# Minibinder design against a DUF177 domain-containing protein

The target was a DUF177 domain-containing protein from a Chloroflexota bacterium.

Target sequence: MEYNVSALLQERSGSTRTFLVDEQYQLQKVLGSLALMKIEHGILVTADLRVTGVGLECSSCVTQFKADLDISFQEEFMPKYHPEFGTLLPSEADDFRIDDRMVLNISEALRQYLETEIPIAPRCQQNCLGLCSGCGQNLNTDECACKEQS

Starting binder: RRRRRARLLVRYRRDGRQRARLFEADQDDLFPQVLRFLKNSGIRRFELEGPDDPFFRRLMRRIRRRFQ

Folding the sequences together gives this model.
Amino acid sequence: MEYNVSALLQERSGSTRTFLVDEQYQLQKVLGSLALMKIEHGILVTADLRVTGVGLECSSCVTQFKADLDISFQEEFMPKYHPEFGTLLPSEADDFRIDDRMVLNISEALRQYLETEIPIAPRCQQNCLGLCSGCGQNLNTDECACKEQS
Amino acid sequence: RRRRRARLLVRYRRDGRQRARLFEADQDDLFPQVLRFLKNSGIRRFELEGPDDPFFRRLMRRIRRRFQ
Repeated sequence: MEYNVSALLQERSGSTRTFLVDEQYQLQKVLGSLALMKIEHGILVTADLRVTGVGLECSSCVTQFKADLDISFQEEFMPKYHPEFGTLLPSEADDFRIDDRMVLNISEALRQYLETEIPIAPRCQQNCLGLCSGCGQNLNTDECACKEQS
Repeated sequence: RRRRRARLLVRYRRDGRQRARLFEADQDDLFPQVLRFLKNSGIRRFELEGPDDPFFRRLMRRIRRRFQ
């Protein structure tokens, strides 16, 4: 998900562009809004997104299922050089970047923030019955006869 | 090349005791791993310790921002 910010980088601090997001990415769909605001050193991205079709595994019955996750974030994206003064801006490997073509890509920020919203113990449904401890049968879809005589 | 391993120590209180947990991961994975831990453990008051460099200053700021 890429955005050309060359014009915005030349505007005064506080100038804002707003985008509706409706993207299909692999097996997932991303919907919502982005606000890109010019700040002194680059662009402040404010995102409010819903990601649908996130593949998860149920912690109780091990069924593969899809979930929808809401994410929101604010992150600064920085070019190599200060937009006004041309001085080299300090950067680290983890910095969110605006590339030499003045393109801002939110994909890595999206990946990181999506990961933060994944539950440690995902469940396919709130009242998941899980697996039978005796035979491993999925109790949501089948009945189990494990209480019968051996 | 561009994926460096990094370490961040998280100190927090639980049941009246001071506790610590060391996170070690690729730099791009520290933020989501630490934040996921804090959120799922219900920890709201914590201290972050790492080297005094721009990467860790930014990382710690990003984490703190999510809780205040």

Nothing was measured in the lab; every structure and outcome here came from computational prediction.

## 1. P32G/L35Y/F55Q/R58F

In the binder's first helix, Pro32 lay against target Gln112 and Glu115, and Leu35 against target Thr116. In its second, Phe55 rested on target Asp94, while Arg58 formed salt bridges with target Glu75, Asp94 and Asp95. The variant underperformed the starting design in silico. It could not be placed reliably on the target, and no single mutation could be blamed.

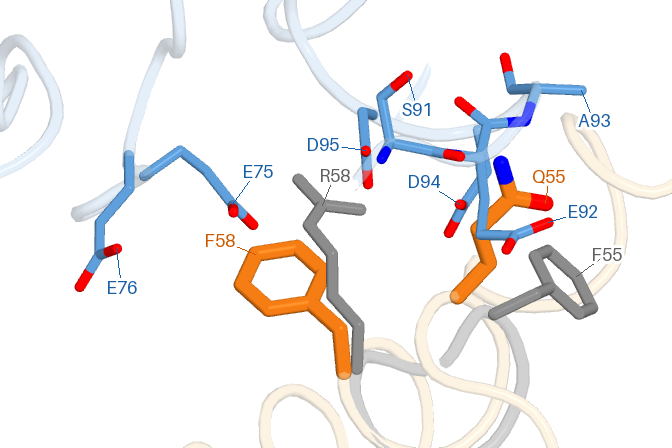
R58F and F55Q overlaid on the earlier pose near target Glu75, Asp94 and Asp95, with old side chains gray, new ones orange and target residues blue. Each close-up shows one of several predicted models, with close polar atoms joined by dashes; the discussion ignores those that don't recur across predictions.

## 2. F31Y/Q33L

Both mutations fell in the binder's first helix, where Phe31 nestled against target Tyr113 and Thr116 and Gln33 only grazed target Glu115. This pair also underperformed in silico, leaving no dependable pose. Tyrosine's hydroxyl may have fitted poorly in that packing site, though the leucine could equally have been responsible.

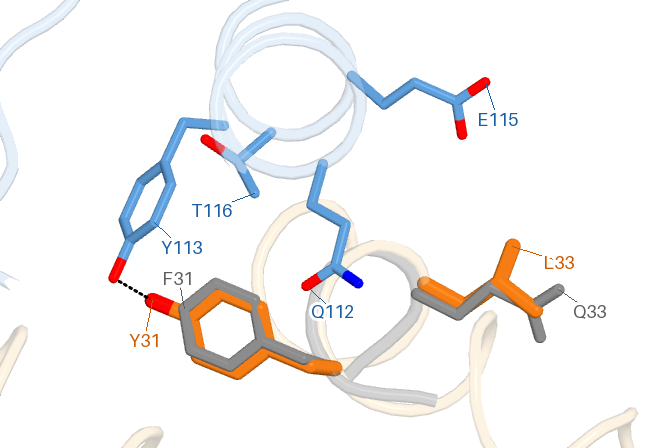
F31Y and Q33L with target Tyr113, Glu115 and Thr116.

## 3. R2E/Q27W/P32I/R58F

Binder Arg2, in a loop, had no lasting target contact, and Gln27, in the first helix, just brushed target Ala93. Binder Pro32 and Arg58 had the contacts described in round 1. In silico, the variant underperformed the starting design, and its placement was uncertain. Removing two arginines and adding a glutamate may have suited the acidic target surface poorly.

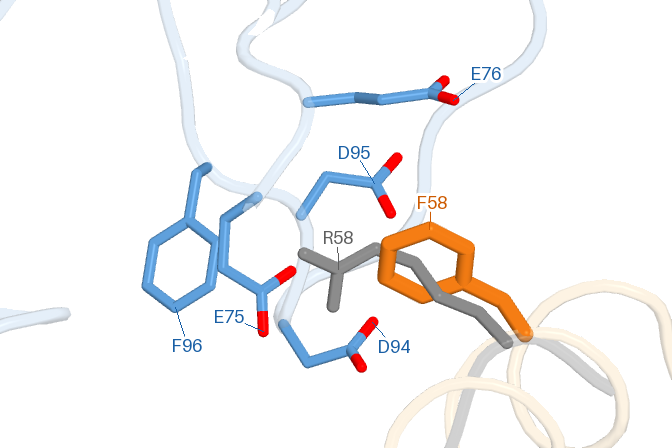
R58F overlaid on the earlier pose near target Glu75, Asp94 and Asp95.

## 4. D29N/L35I/R62K/R66A

Binder Asp29 formed a salt bridge with target Arg111, and binder Leu35 touched target Thr116. In the binder's second helix, Arg62 lay across target Glu75 and Phe96, pairing with the glutamate and hydrogen-bonding to target Gln112. Binder Arg66 reached the target's Ser72 backbone and Tyr113. The combination underperformed in silico and yielded no trustworthy complex. Lysine keeps arginine's charge but lacks its flat, multi-donor tip, which may have mattered at position 62.

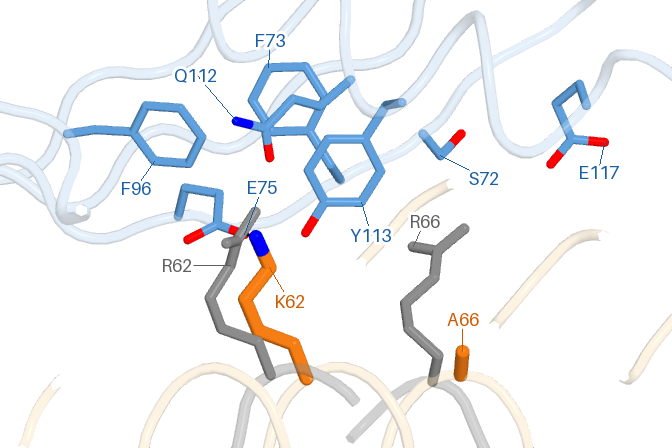
R62K and R66A with target Ser72, Glu75, Phe96, Gln112 and Tyr113.

## 5. D29N/R36K/F55L/R66I

Binder Arg36, in the first helix, hydrogen-bonded to the backbone of target Ile118 and Pro119 and leaned on target Ile118 and Ile120. Binder Asp29, Phe55 and Arg66 met the target at Arg111, Asp94 and Ser72/Tyr113, respectively. The starting design remained the current lead, as this variant underperformed it in silico. No reliable pose emerged. Lysine may have been unable to reproduce the backbone bonds, and asparagine could not keep the salt bridge.

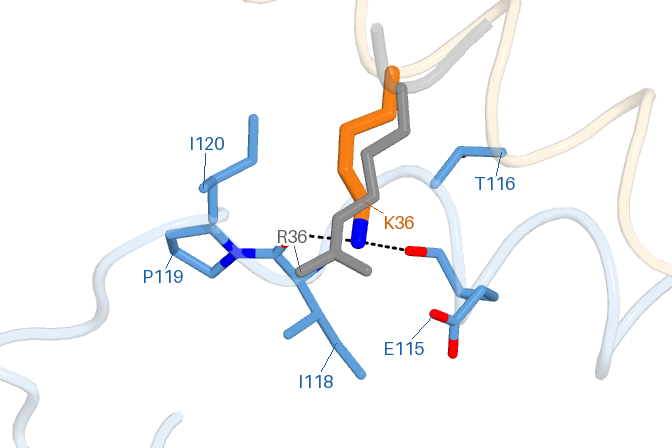
R36K beside target Ile118, Pro119 and Ile120.

## 6. Q33N/L35R

Binder Gln33 made only glancing contact with target Glu115, while binder Leu35 sat on target Thr116. The double mutant underperformed in silico, with its position on the target unresolved. Every variant that replaced Leu35 fared worse, suggesting a preference for leucine, although it was never mutated alone.

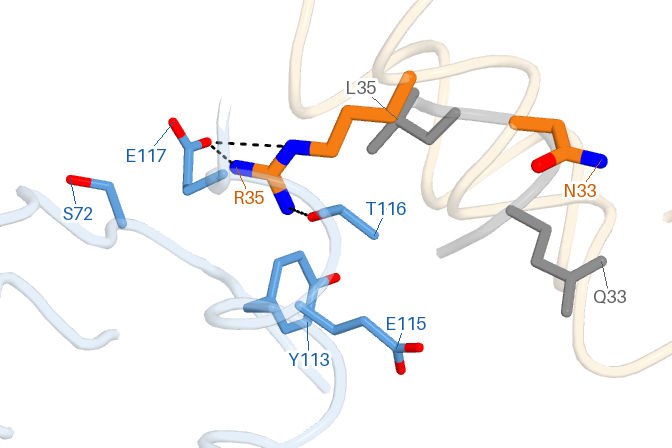
L35R and Q33N near target Glu115, Thr116 and Glu117.

## 7. D28S

Binder Asp28, in the first helix, hydrogen-bonded through its backbone to target Arg111 and Gln112, and its side chain lay near target Glu108. The mutant outperformed the starting design in silico by a wide margin and became the current lead.

Ser28 kept the backbone bonds and added a hydrogen bond to target Asp95. Binder Arg58 meanwhile traded its salt bridge with that aspartate for a bond to the target's Glu76 backbone. The likeliest reason for the gain was relief of charge repulsion: a small, neutral hydroxyl suits acidic surroundings better than another carboxylate.

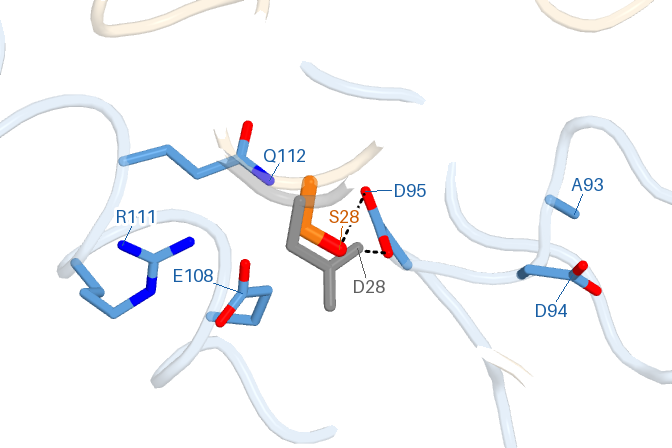
D28S with target Asp95, Glu108, Arg111 and Gln112.

## 8. R3A/F55H

In the current lead, the binder's loop residue Arg3 formed a salt bridge with target Glu108, close to the like-charged target Arg111. Binder Phe55 now only skimmed target Glu92. The variant underperformed heavily in silico and lacked a credible pose. Losing the salt bridge or the phenylalanine's hydrophobic ring could have contributed.

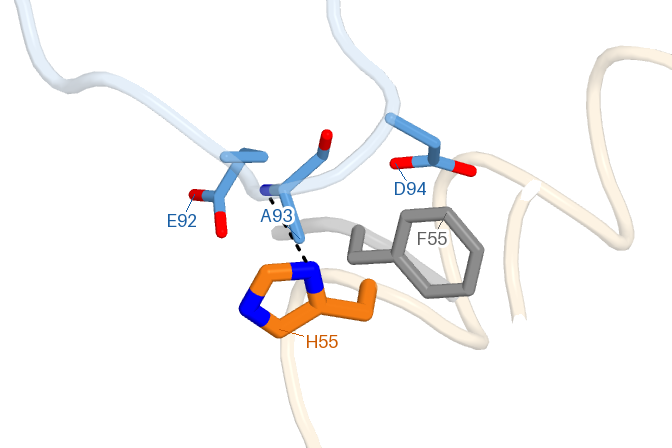
F55H near target Glu92, Ala93 and Asp94.

## 9. R2W/K39R

Binder Arg2 had no persistent partner on the target, and Lys39, in the first helix, paired with target Glu117. In silico, this variant fell far short of the current lead. Yet Arg39 kept the salt bridge and added a hydrogen bond to the target's Thr116 backbone, while Trp2 stayed unengaged. The contacts did not explain the drop.

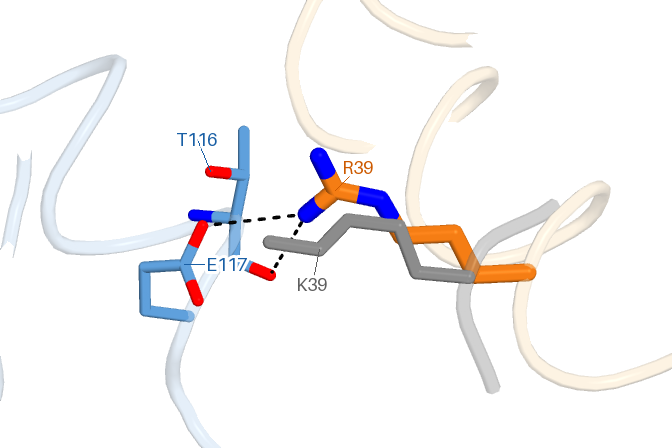
K39R with target Thr116 and Glu117.

## 10. P32H/P54H

Binder Pro32 fitted against target Gln112 and Glu115, and Pro54, in the second helix, against target Glu92. The histidine pair underperformed badly in silico and could not be positioned with confidence. Compact, rigid prolines may have fitted these spots, or shaped the helices, in ways larger polar rings could not.

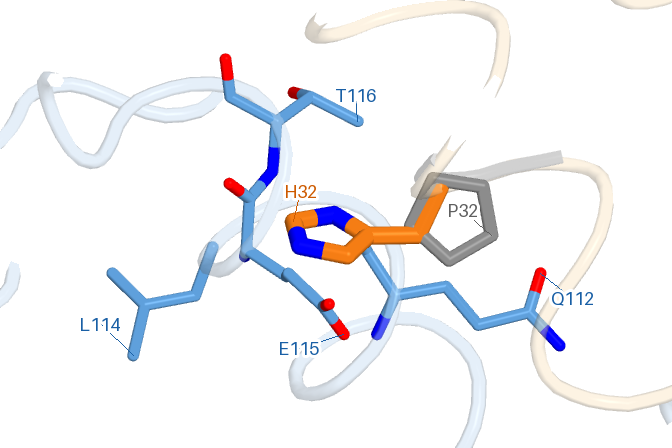
P32H overlaid on the earlier pose near target Gln112 and Glu115.

## 11. N40Q/R66S

Binder Asn40, in the first helix, touched target Ile120. Binder Arg66 bonded to the target's Ser72 backbone and rested on its Tyr113. Together, the mutations outperformed the current lead in silico and were carried forward.

Gln40 hydrogen-bonded to the backbone of target Thr116, Ile118 and Ile120 and lay against target Pro119 and Ile120, whereas Ser66 made no regular contact. Binder Arg65 gained a salt bridge with target Glu75, binder Arg58 settled against target Ala93, and binder Ser28 lost its bond to target Asp95. Glutamine's extra methylene plausibly brought its amide within reach of the backbone, but neither mutation was tested alone.

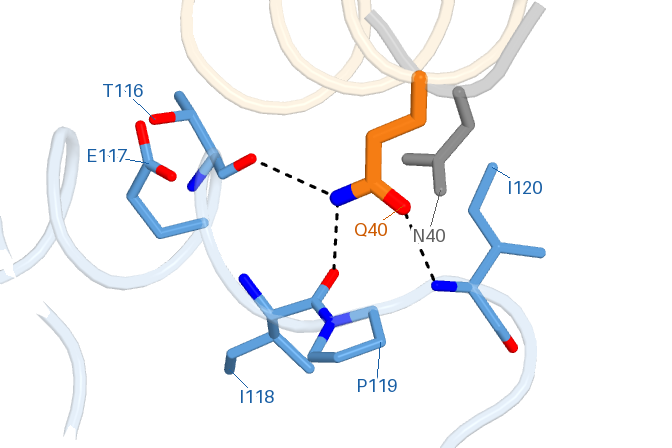
N40Q with target Thr116, Ile118, Pro119 and Ile120.

## 12. L8V/L22T/F37I/F67L

Binder Leu8 and Leu22 sat in the two strands, Phe37 in the first helix and Phe67 in the second; none consistently touched the target. The set outperformed the current lead in silico and replaced it. Only Ile37 reached the target, lightly brushing its Ile120. That hardly explained the gain, which may have come from packing within the binder.

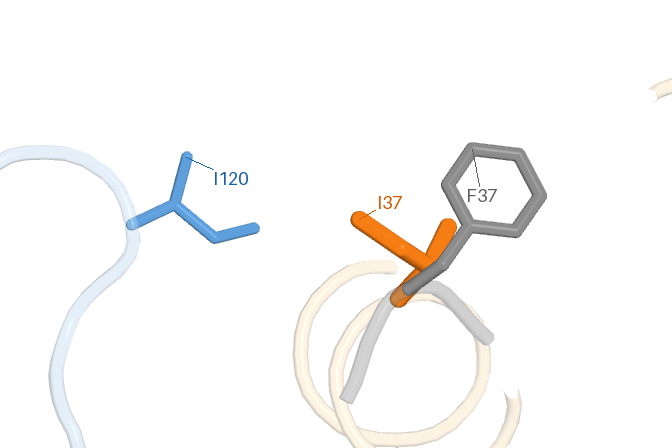
F37I beside target Ile120.

## 13. R58S

By now, binder Arg58 formed a salt bridge with target Glu75 alone. The serine variant roughly matched the current lead in silico and was not kept. Ser58 touched and hydrogen-bonded to target Glu92, binder Arg61 paired with the same glutamate, and binder Ile37 settled onto target Ile120. These contacts may have offset the lost bridge.

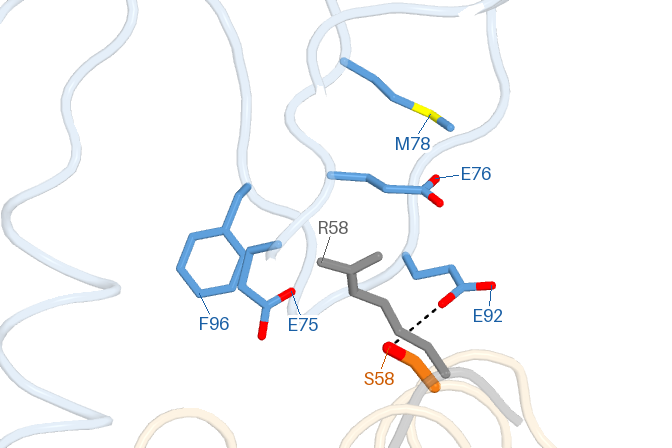
R58S with target Glu75, Glu92 and Phe96.

## 14. R36M/K39H/F55N/R58H

Binder Arg36 lay along target Thr116, Ile118 and Ile120 and bonded to the backbone of target Ile118 and Pro119. Binder Lys39 and Arg58 paired with target Glu117 and Glu75, respectively, and binder Phe55 grazed target Glu92. A large underperformance followed in silico, with no reliable pose. Methionine cannot donate arginine's hydrogen bonds and histidine is mostly uncharged, so several polar links were probably lost together.

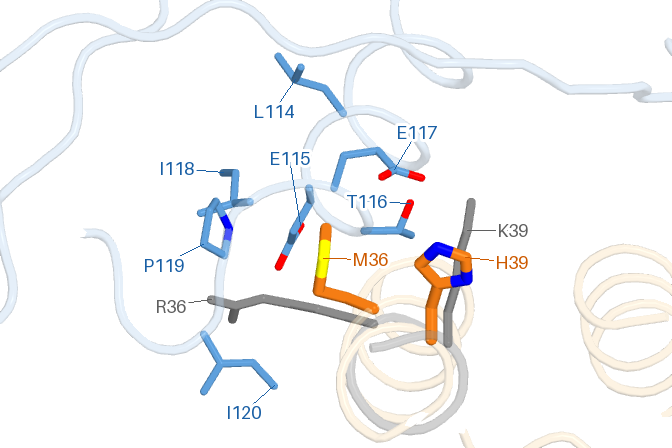
R36M and K39H overlaid on the earlier pose near target Glu117, Ile118, Pro119 and Ile120.

## 15. R3S/I37S/F55L/R62Y

Binder Arg3 no longer held a stable contact, and binder Ile37 and Phe55 only brushed target Ile120 and Glu92, respectively. Binder Arg62 still engaged target Glu75, Phe96 and Gln112. The variant severely underperformed the current lead in silico, and its pose was uncertain. Losing Arg62's network was a plausible cause, though serine at 37 might also have loosened the binder's fold.

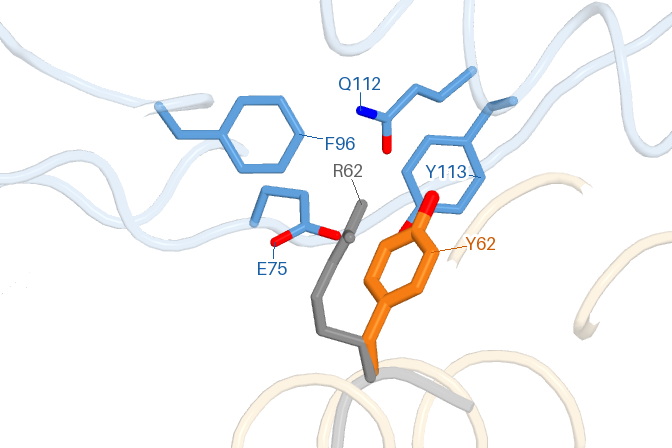
R62Y overlaid on the earlier pose near target Glu75, Phe96 and Gln112.

## 16. R17E/R58S

Binder Arg17, in the second strand, had no regular target contact, while binder Arg58 paired with target Glu75. In silico, the variant performed on a par with the current lead, which stayed. Glu17 remained unengaged, and binder Ser58 and Ile37 rested on target Glu92 and Ile120, respectively. Arginine at 58 again appeared dispensable in this background.

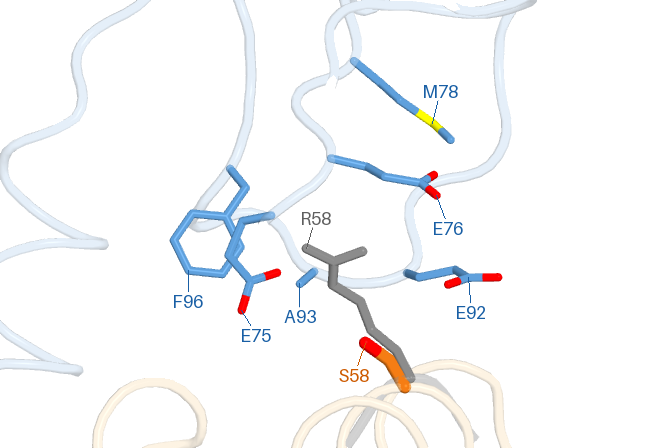
R58S with target Glu75, Glu92 and Ala93.

## What this target wants from a binder

The best design came from round 12 and carried L8V/L22T/D28S/F37I/N40Q/R66S/F67L. It far outperformed the start in silico, with a confidently predicted interface.

Final binder: RRRRRARVLVRYRRDGRQRARTFEADQSDLFPQVLRILKQSGIRRFELEGPDDPFFRRLMRRIRRSLQ

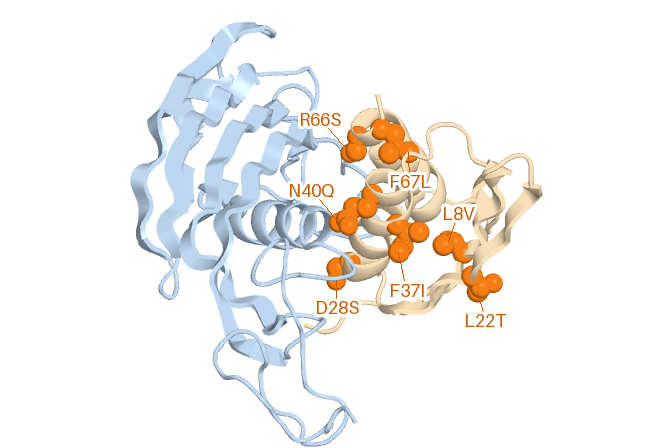
The final complex, with the target pale blue, the binder pale orange and side chains that differ from the start as orange spheres.

The predictions favored a small, neutral residue at binder position 28, the only gain traced to one mutation. Along the same helix, they favored Asp29 opposite target Arg111, and Phe31, Pro32 and Leu35 as nonpolar packing against target Tyr113, Gln112/Glu115 and Thr116. Long hydrogen-bond donors, binder Arg36 and Gln40, suited the target backbone between Thr116 and Ile120, with binder Lys39 meeting target Glu117.

On the binder's second helix, the predictions favored Pro54 against target Glu92 and positive charge around target Glu75, supplied by Arg62 and Arg65. Position 58 tolerated serine, and position 66 needed no target contact.

The main thing to avoid was an acidic side chain at binder position 28, near target Glu108. Variants replacing binder Pro32, Leu35, Arg36, Phe55 or Arg62 also consistently fared worse in the predictions, but always carried other mutations, so those preferences remained tentative.